# Design review: a minibinder against the Pandoraea toxin RelE

The target was the addiction module toxin RelE from Pandoraea: MNYRRIQWTVEAAGERKRILRDIAERDGNAVRRLNQLFRKSVDRLEIFPEFGPQGDIPGTRHLTVHKNYRVIYKVEEEYVEVLAVHHVRRQDIPMS

The starting design was a 79-residue minibinder: QPDEERPPFAIVRREGDTAILFWFLDGRPRQARINAAAFEAILGALRVDQRSDNGYVFEPRSSENLRRAVERALRVNAQ

Here is the predicted structure of the unmutated complex.
Amino acid sequence: MNYRRIQWTVEAAGERKRILRDIAERDGNAVRRLNQLFRKSVDRLEIFPEFGPQGDIPGTRHLTVHKNYRVIYKVEEEYVEVLAVHHVRRQDIPMS
Amino acid sequence: QPDEERPPFAIVRREGDTAILFWFLDGRPRQARINAAAFEAILGALRVDQRSDNGYVFEPRSSENLRRAVERALRVNAQ
């Protein structure tokens, strides 16, 4: 199996956790569905690191995981690093 | 690690006059650049499960459906 590890920055992991927590306060089933989408989409980056199109910031790529959410990531030699989780309605991801 | 028996899937993304096709079948990742006719063949053969900026994602119910669709598309591409 060809694997490239997925690493999350502290900031990206925190952003995902906050998103899931906010939804859990409103709809627990939505939390489970969204968490499955994050896992499914990001796990595919282990198989196909170049699946996401290149982003506006040189060296980054993005992957839409939900109609409202996109991960920003970069491909390194031995791993994929998730840099941020972006809400689609926002224009840019804050600094990393 | 808990998905050693990952289900088959494919992704196709248009890039100008061609497309890039990624497919995971029988535990093996593959990719190919395909022409427009092959791109249309994939779209005609498989049900789209997701459409976004990433392209089109297909999660067919069986490996056989994916295998057949990809083999046909690659044959079309070789013309």
């Amino acid at each position: 199996m060809n694997y490239r590890r997925i690493q999350w920055t502290v900031e990206a992991a925190g952003e995902r956790k906050r998103i899931l927590r906010d939804i859990a306060e409103r709809d627990g089933n939505a939390v489970r569905r969204l968490n499955q989408l994050f896992r499914k989409s990001v796990d595919r980056l282990e198989i196909f690191p170049e699946f996401g199109p290149q982003g506006d910031i040189p060296g980054t790529r993005h992957l839409t995981v939900h109609k409202n959410y996109r991960v920003i990531y970069k491909v390194e030699e031995e791993y994929v690093e998730v840099l941020a989780v972006h809400h689609v309605r926002r224009q840019d991801i804050p600094m990393s | 690690q808990p998905d050693e028996e990952r289900p088959p899937f494919a992704i196709v993304r248009r890039e100008g006059d061609t497309a890039i096709l990624f497919w995971f079948l029988d535990g093996r990742p593959r990719q190919a650049r395909i022409n427009a006719a092959a791109f249309e063949a994939i779209l005609g053969a498989l049900r789209v499960d997701q459409r976004s900026d990433n392209g089109y994602v297909f999660e067919p119910r069986s490996s056989e459906n994916l295998r057949r669709a990809v083999e046909r598309a690659l044959r079309v591409n070789a013309q």

The site on RelE comprised a helix bearing Lys40, Arg44, Glu46 and Ile47, a loop running through Phe48, Phe51 and Pro53, and a strand around Thr64. The starting binder laid its strands across the hydrophobic residues and made salt bridges with charged ones nearby.

All structures were predicted, and effects on binding were computed from the modelled interfaces rather than measured. Each mutant of the binder was made from, and compared with, the incumbent, meaning the best design up to that point.

## 1. Ser52→Arg

Ser52, on the binder's fourth strand, rested against target Thr64. With arginine there, the design ranked worse and was set aside. The mutant could not be placed reliably on RelE, perhaps because a long, charged side chain did not fit where serine had.

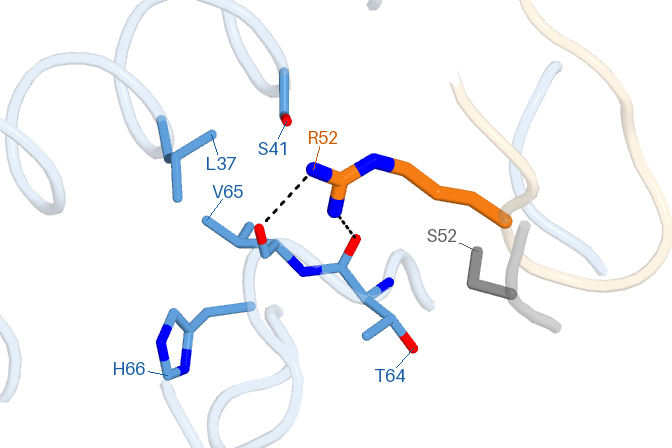
Ser52→Arg, with the old side chain in gray, the new one in orange, and target Leu37, Ser41, Thr64, Val65 and His66 in blue. Here and below, any dashes link polar atoms that lie close in one sampled model; the text follows the consensus of the predictions, so the two can differ.

## 2. Gly55→Gln

Gly55, on the binder's fifth strand, had no consistent contact with RelE. Glutamine raised predicted affinity sharply, and this mutant became the incumbent.

Gln55 lay against target Phe51 and hydrogen-bonded to the backbone of target Thr64. The pose shifted: binder Ile11 and Arg13 gained packing against target Phe48 and Phe51, respectively, while binder Asn54 let go of target Leu63 and Thr64. Glutamine probably helped by spanning the target's loop and strand, offering methylenes to the aromatic ring and an amide to the backbone.

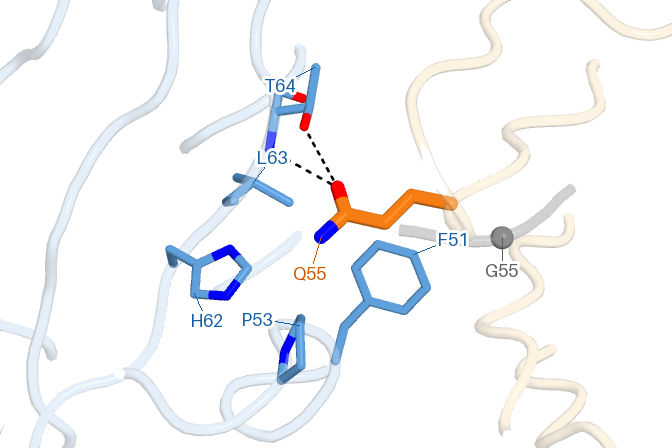
Gly55→Gln beside target Phe51, Pro53 and Thr64.

## 3. Phe22→His

On the binder's second strand, Phe22 sat against target Phe48 and Phe51. Predicted binding was much weaker with histidine. The new ring still reached both phenylalanines, but binder Phe24 lost target Phe48, and binder Arg13 lost its hydrogen bond to the backbone of target Glu50. A smaller, more polar ring seemed a poor match for this hydrophobic patch.

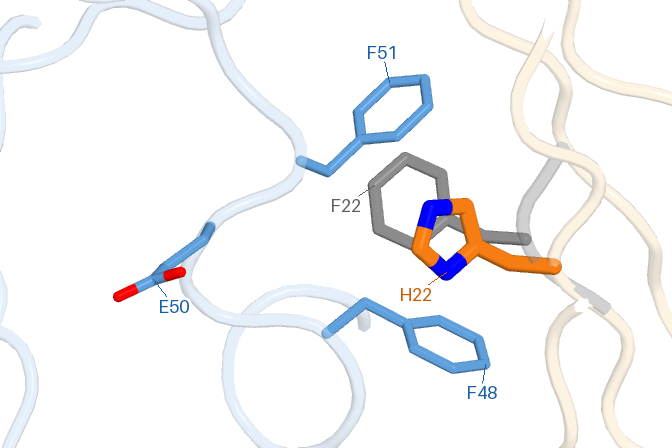
Phe22→His with target Phe48, Glu50 and Phe51.

## 4. Trp23→Met and Asp49→Gln

Binder Trp23, on the second strand, only grazed target Phe48, while Asp49, on the fourth, formed a salt bridge with target Lys40. The double mutant ranked far worse. No dependable complex emerged. Removing the negative charge may have cost attraction, and removing the tryptophan may have unsettled the binder's fold, but the two effects could not be separated.

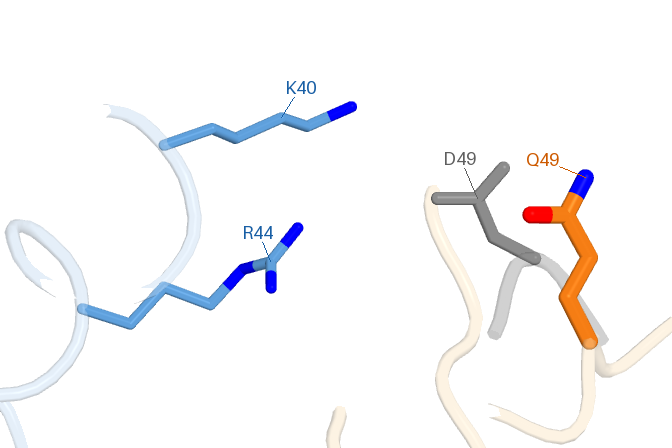
Asp49→Gln near target Lys40 and Arg44, with the mutant laid onto the incumbent's pose.

## 5. Phe9→Met

Phe9, on the binder's first strand, contacted target Arg44, Ile47 and Phe48. Predicted affinity fell when methionine replaced it. Met9 kept the two hydrophobic partners but missed Arg44, and the salt bridge from binder Asp53 to target Arg70 disappeared. A broad, rigid ring likely covered this junction of helix and loop better than a flexible chain.

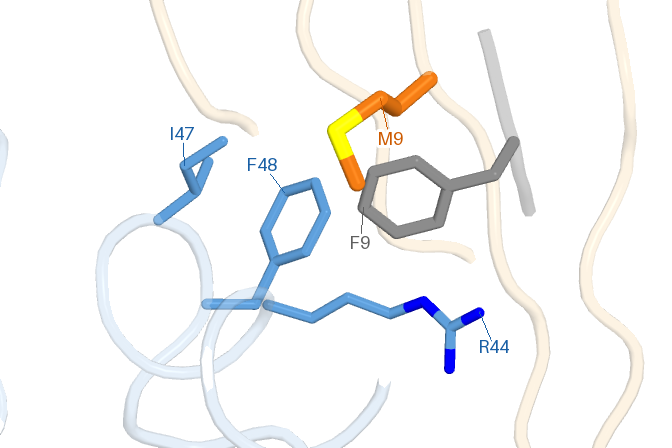
Phe9→Met among target Arg44, Ile47 and Phe48.

## 6. Arg13→Trp and Trp23→Lys

Arg13, on the binder's first strand, hydrogen-bonded to the backbone of target Glu50 and Phe51 and lay along Phe51 and Pro53, close to the like charge of target Arg61. Binder Trp23 had only marginal contact with target Phe48. Together the mutations left predicted affinity far lower.

The binding mode became uncertain. Tryptophan probably could not reproduce arginine's hydrogen bonds, and lysine put a charge in place of a large hydrophobic group; either could have been responsible.

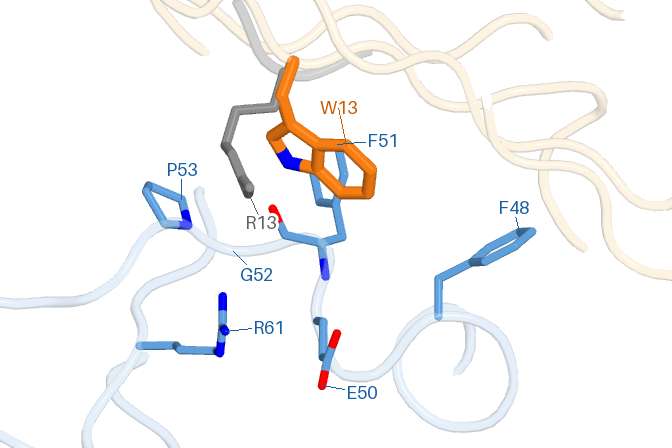
Arg13→Trp, superposed on the incumbent's pose, near target Glu50, Phe51, Pro53 and Arg61.

## 7. Phe22→Ile

This mutation exchanged binder Phe22, the partner of target Phe48 and Phe51, for a branched aliphatic residue. Predicted affinity dropped steeply, and the model found no convincing way to dock the mutant. Alongside the histidine result, this suggested that neither a ring nor hydrophobicity alone sufficed here.

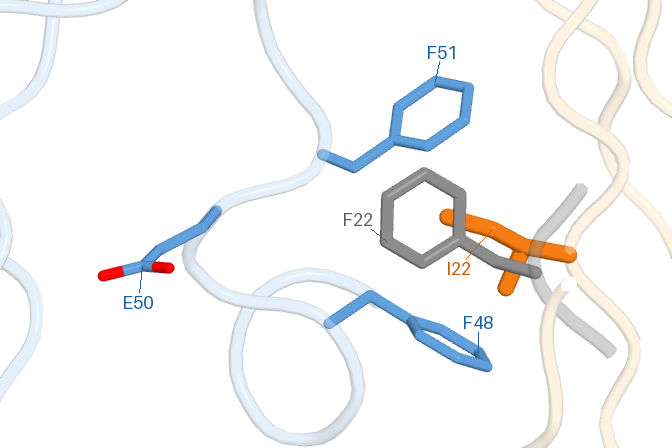
Phe22→Ile next to target Phe48, Glu50 and Phe51.

## 8. Phe24→Tyr

Phe24, on the binder's second strand, leaned on target Ile47 and Phe48. The tyrosine mutant ranked worse. It retained both contacts, and binder Arg13 even gained a hydrogen bond to the backbone of target Gly52, so the contacts did not explain the decline. Partial burial of the hydroxyl was one possible cost.

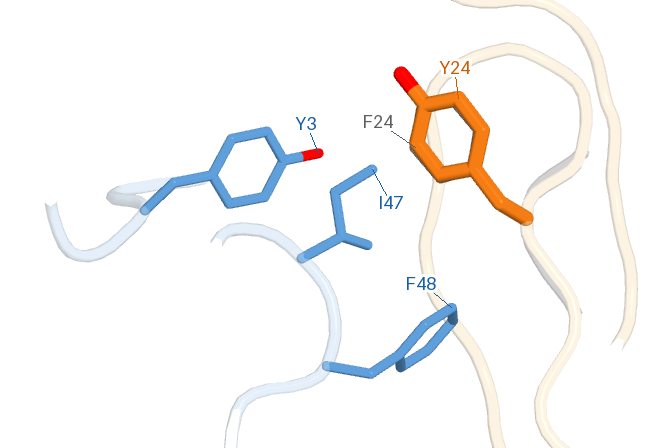
Phe24→Tyr with target Tyr3, Ile47 and Phe48.

## 9. Gln55→Arg

Binder Gln55 linked the ring of target Phe51 with the backbone of target Thor64. Arginine made predicted binding far weaker. There was no trustworthy pose to inspect, but the side chain may have been too long for the space, or its charge unwelcome on a surface that included target Arg61.

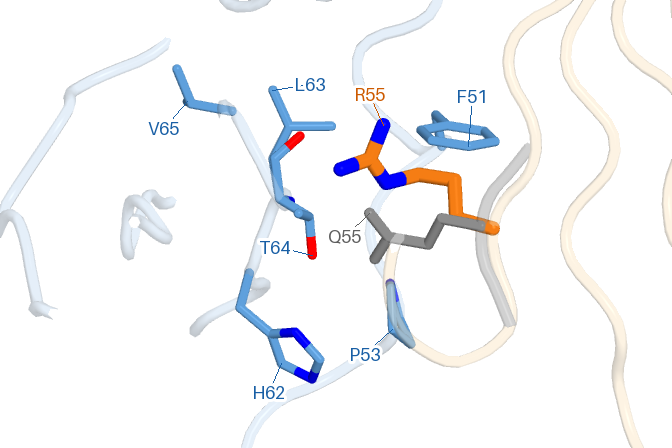
Gln55→Arg, overlaid on the incumbent's pose, beside target Phe51, Pro53 and Thr64.

## 10. Gln50→Leu and Asp53→Leu

Gln50, on the binder's fourth strand, brushed target Leu37, Ser41, Arg44, Thr64 and Val65. In the following loop, binder Asp53 formed a salt bridge with target Arg70. With leucine at both positions, the design ranked far below the incumbent. Its placement on RelE was unresolved. This edge may have needed polar residues, although neither mutation was tested alone.

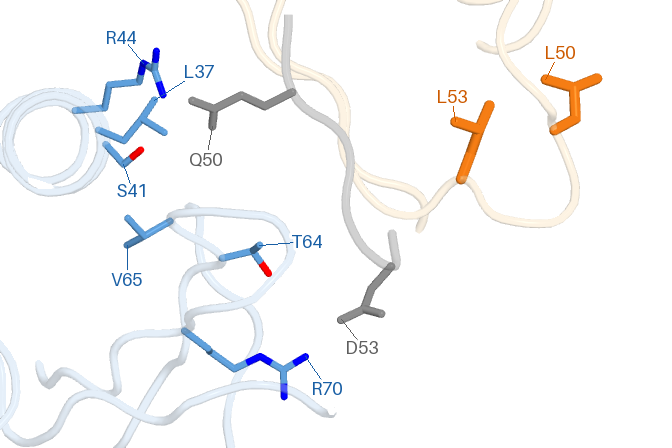
Gln50→Leu and Asp53→Leu, laid onto the incumbent's pose, near target Ser41, Arg44, Thr64 and Arg70.

## 11. Arg13→Lys

Binder Arg13 held the target loop through the backbone of Glu50 and Phe51 and by packing against Phe51 and Pro53. With lysine, predicted affinity was much lower.

Lys13 merely skimmed target Glu50 and Phe51. Binder Ile11 lost target Phe48 and binder Asp53 lost target Arg70, although binder Asp49 gained a salt bridge with target Arg44. Positive charge was apparently not enough; the flat guanidinium group's shape and hydrogen bonding likely mattered more.

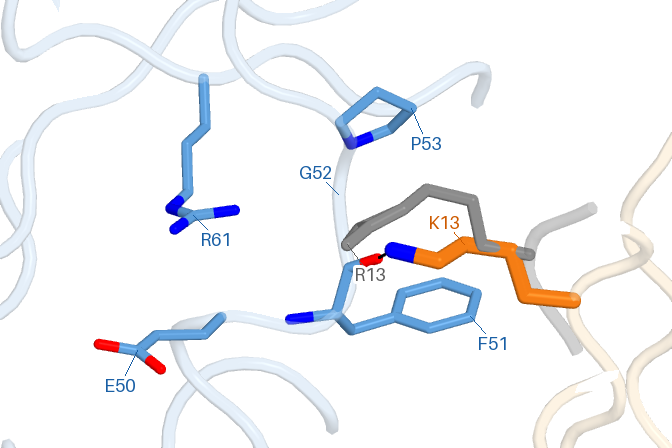
Arg13→Lys beside target Glu50, Phe51, Pro53 and Arg61.

## 12. Ile11→Leu

Ile11, on the binder's first strand, touched target Phe48 and Phe51. Predicted affinity rose with leucine, which was carried forward. Leu11 had the same partners. Elsewhere, binder Pro29 reached target Met1 and binder Gln55 reached target Pro53, while binder Val57 left target Arg44. Moving the side chain's branch outward may have improved the fit against the rings, though the contacts gave no clear explanation.

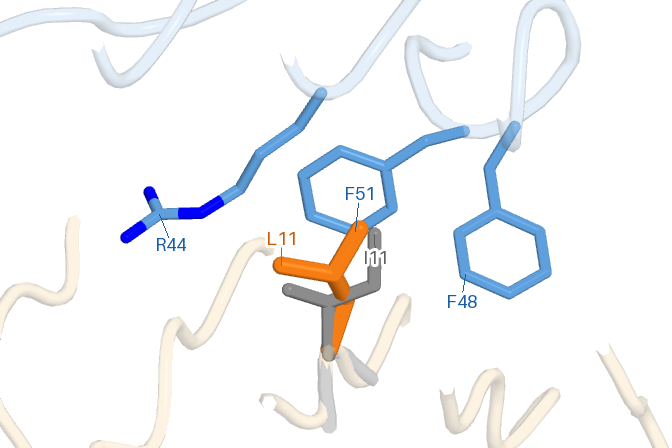
Ile11→Leu with target Arg44, Phe48 and Phe51.

## 13. Arg6→Leu

From the binder's N-terminal loop, Arg6 engaged the target helix through a salt bridge with Glu46, a hydrogen bond to the Asp43 backbone and contact with Ile47. Leucine gave weaker predicted binding. Only the Ile47 contact survived, suggesting that arginine's polar tip contributed something hydrocarbon could not replace.

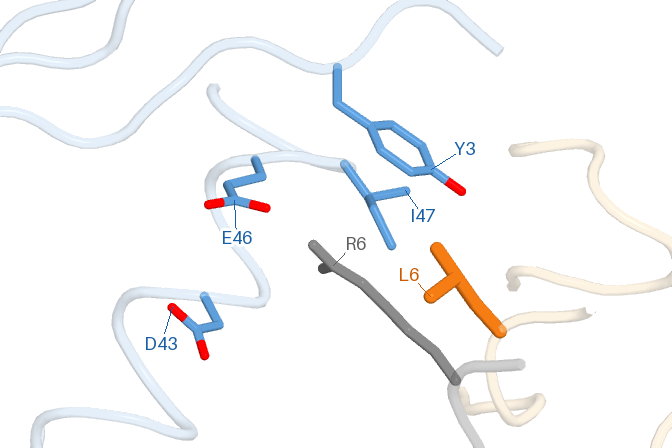
Arg6→Leu near target Tyr3, Asp43, Glu46 and Ile47.

## 14. Asp3→Leu

Binder Asp3, in the same loop, had no lasting partner on the target. The leucine mutant ranked better and took over as the incumbent. Leu3 settled against target Tyr3 and Ile47, while binder Arg6 gave up its hydrogen bond to target Asp43. Extending the hydrophobic interface presumably outweighed that loss.

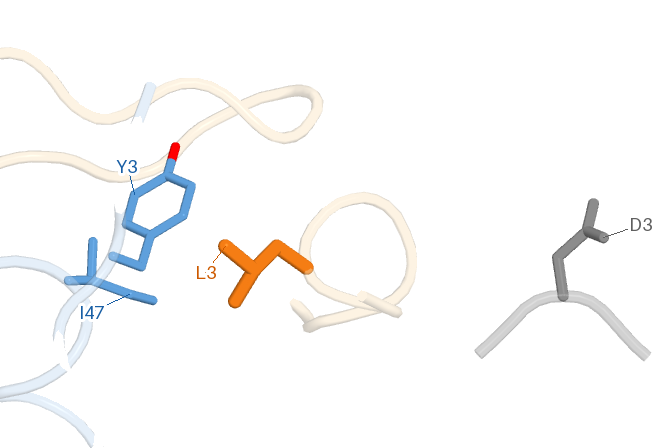
Asp3→Leu beside target Tyr3 and Ile47, with the earlier binder laid onto the new pose.

## 15. Arg13→Phe and Phe22→Gly

Both binder residues faced the target loop: Arg13 bonded to its backbone and touched Phe51 and Pro53, while Phe22 covered Phe48, Glu50 and Phe51. Replacing the pair brought a large fall in predicted affinity.

Phe13 kept the packing without the hydrogen bonds, and Gly22 hardly reached the target. Binder Phe24 and Gln55 also lost target Phe48 and Phe51, respectively, while binder Arg51 picked up target Ser41 and Thor64. A looser hold on the loop was the likely cause, with each mutation's share unknown.

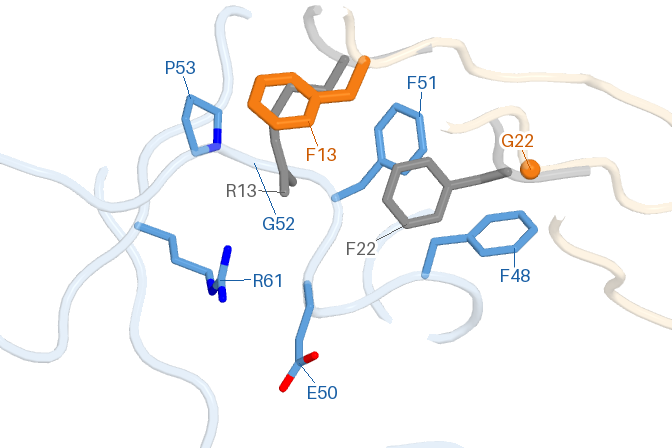
Arg13→Phe and Phe22→Gly with target Phe48, Glu50, Phe51 and Pro53.

## 16. Arg13→Thr

Here a short polar residue replaced binder Arg13, which had contacted target Glu50, Phe51 and Pro53. Predicted affinity was lower. Thr13 kept only the hydrogen bond to the backbone of target Phe51, a residue with which binder Gln55 and Val57 made new contacts. That partial hold might explain why threonine cost less than lysine had, although the two were compared with different incumbents.

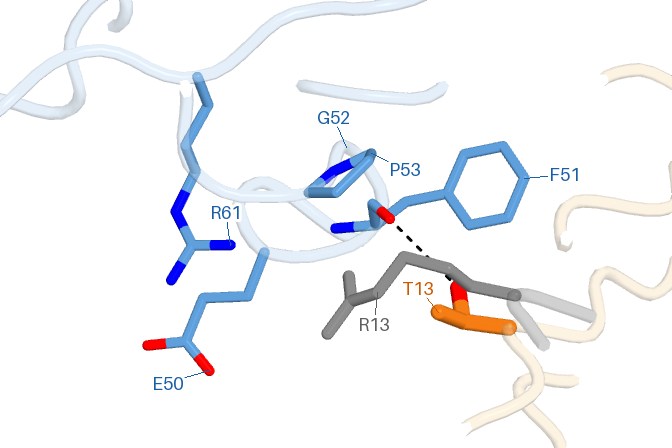
Arg13→Thr near target Glu50, Phe51, Gly52, Pro53 and Arg61.

## 17. Phe24→Leu and Pro29→Ala

Phe24 and Pro29, on the binder's second and third strands, both rested on target Ile47 and Phe48. Predicted binding was stronger for the double mutant, and both mutations were kept.

Local contact actually thinned: Leu24 only grazed those residues, and Ala29 retained just Phe48. However, the backbone of binder Gln1 gained a hydrogen bond to target Tyr3, and binder Arg51 bonded to target Ser41 and the Thr64 backbone. Smaller residues may have let the binder seat better elsewhere, but neither mutation could be credited alone.

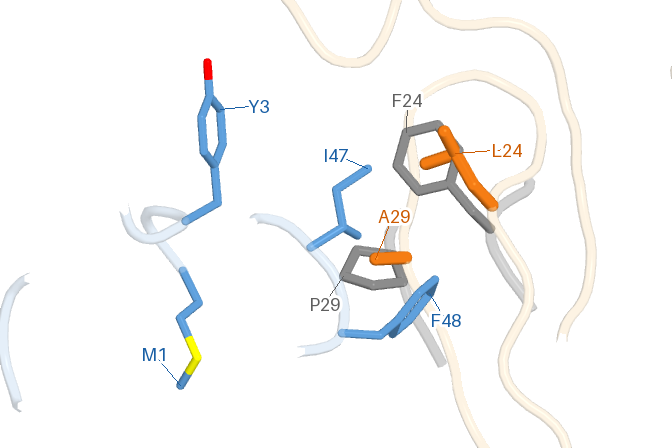
Phe24→Leu and Pro29→Ala beside target Met1, Tyr3, Ile47 and Phe48.

## The final design and what RelE wants from a binder

The best design overall was: QPLEERPPFALVRREGDTAILFWLLDGRARQARINAAAFEAILGALRVDQRSDNQYVFEPRSSENLRRAVERALRVNAQ

It carried Asp3→Leu, Ile11→Leu, Phe24→Leu, Pro29→Ala and Gly55→Gln, ranked far better than the start, and had a confidently predicted interface.

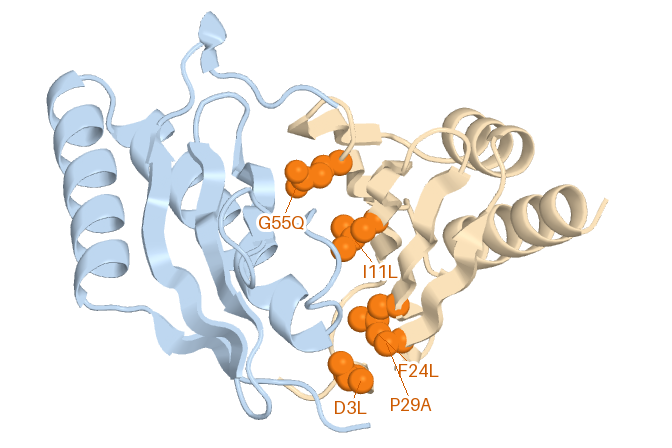
The final complex, with RelE in pale blue, the binder in pale orange, and side chains that differ from the start as orange spheres.

The predictions favored hydrophobic cover over target Ile47, Phe48 and Phe51: phenylalanine at binder positions 9 and 22, leucine at 11, and another leucine at 3 reaching toward target Tyr3. More bulk was not always preferred, since binder Leu24 and Ala29 ranked better as a pair than their larger predecessors.

Around that core, they favored side chains able to hydrogen-bond to the target backbone, especially binder Arg13 at target Glu50 and Phe51, and binder Gln55 at target Thor64. Binder Arg6 supplied a charge partner for target Glu46. Binder Arg51, against the target strand, and Glu59, paired with target Lys40 and Arg44, also belonged to the final interface but were never varied.

On the same computed evidence, the binder changes to avoid were replacing Phe22 or Arg13, even conservatively, putting arginine at 52 or 55, and using leucine at 6, methionine at 9 or tyrosine at 24. Binder Trp23, Asp49, Gln50 and Asp53 were changed only in double mutants that ranked far worse, so their individual roles remained open.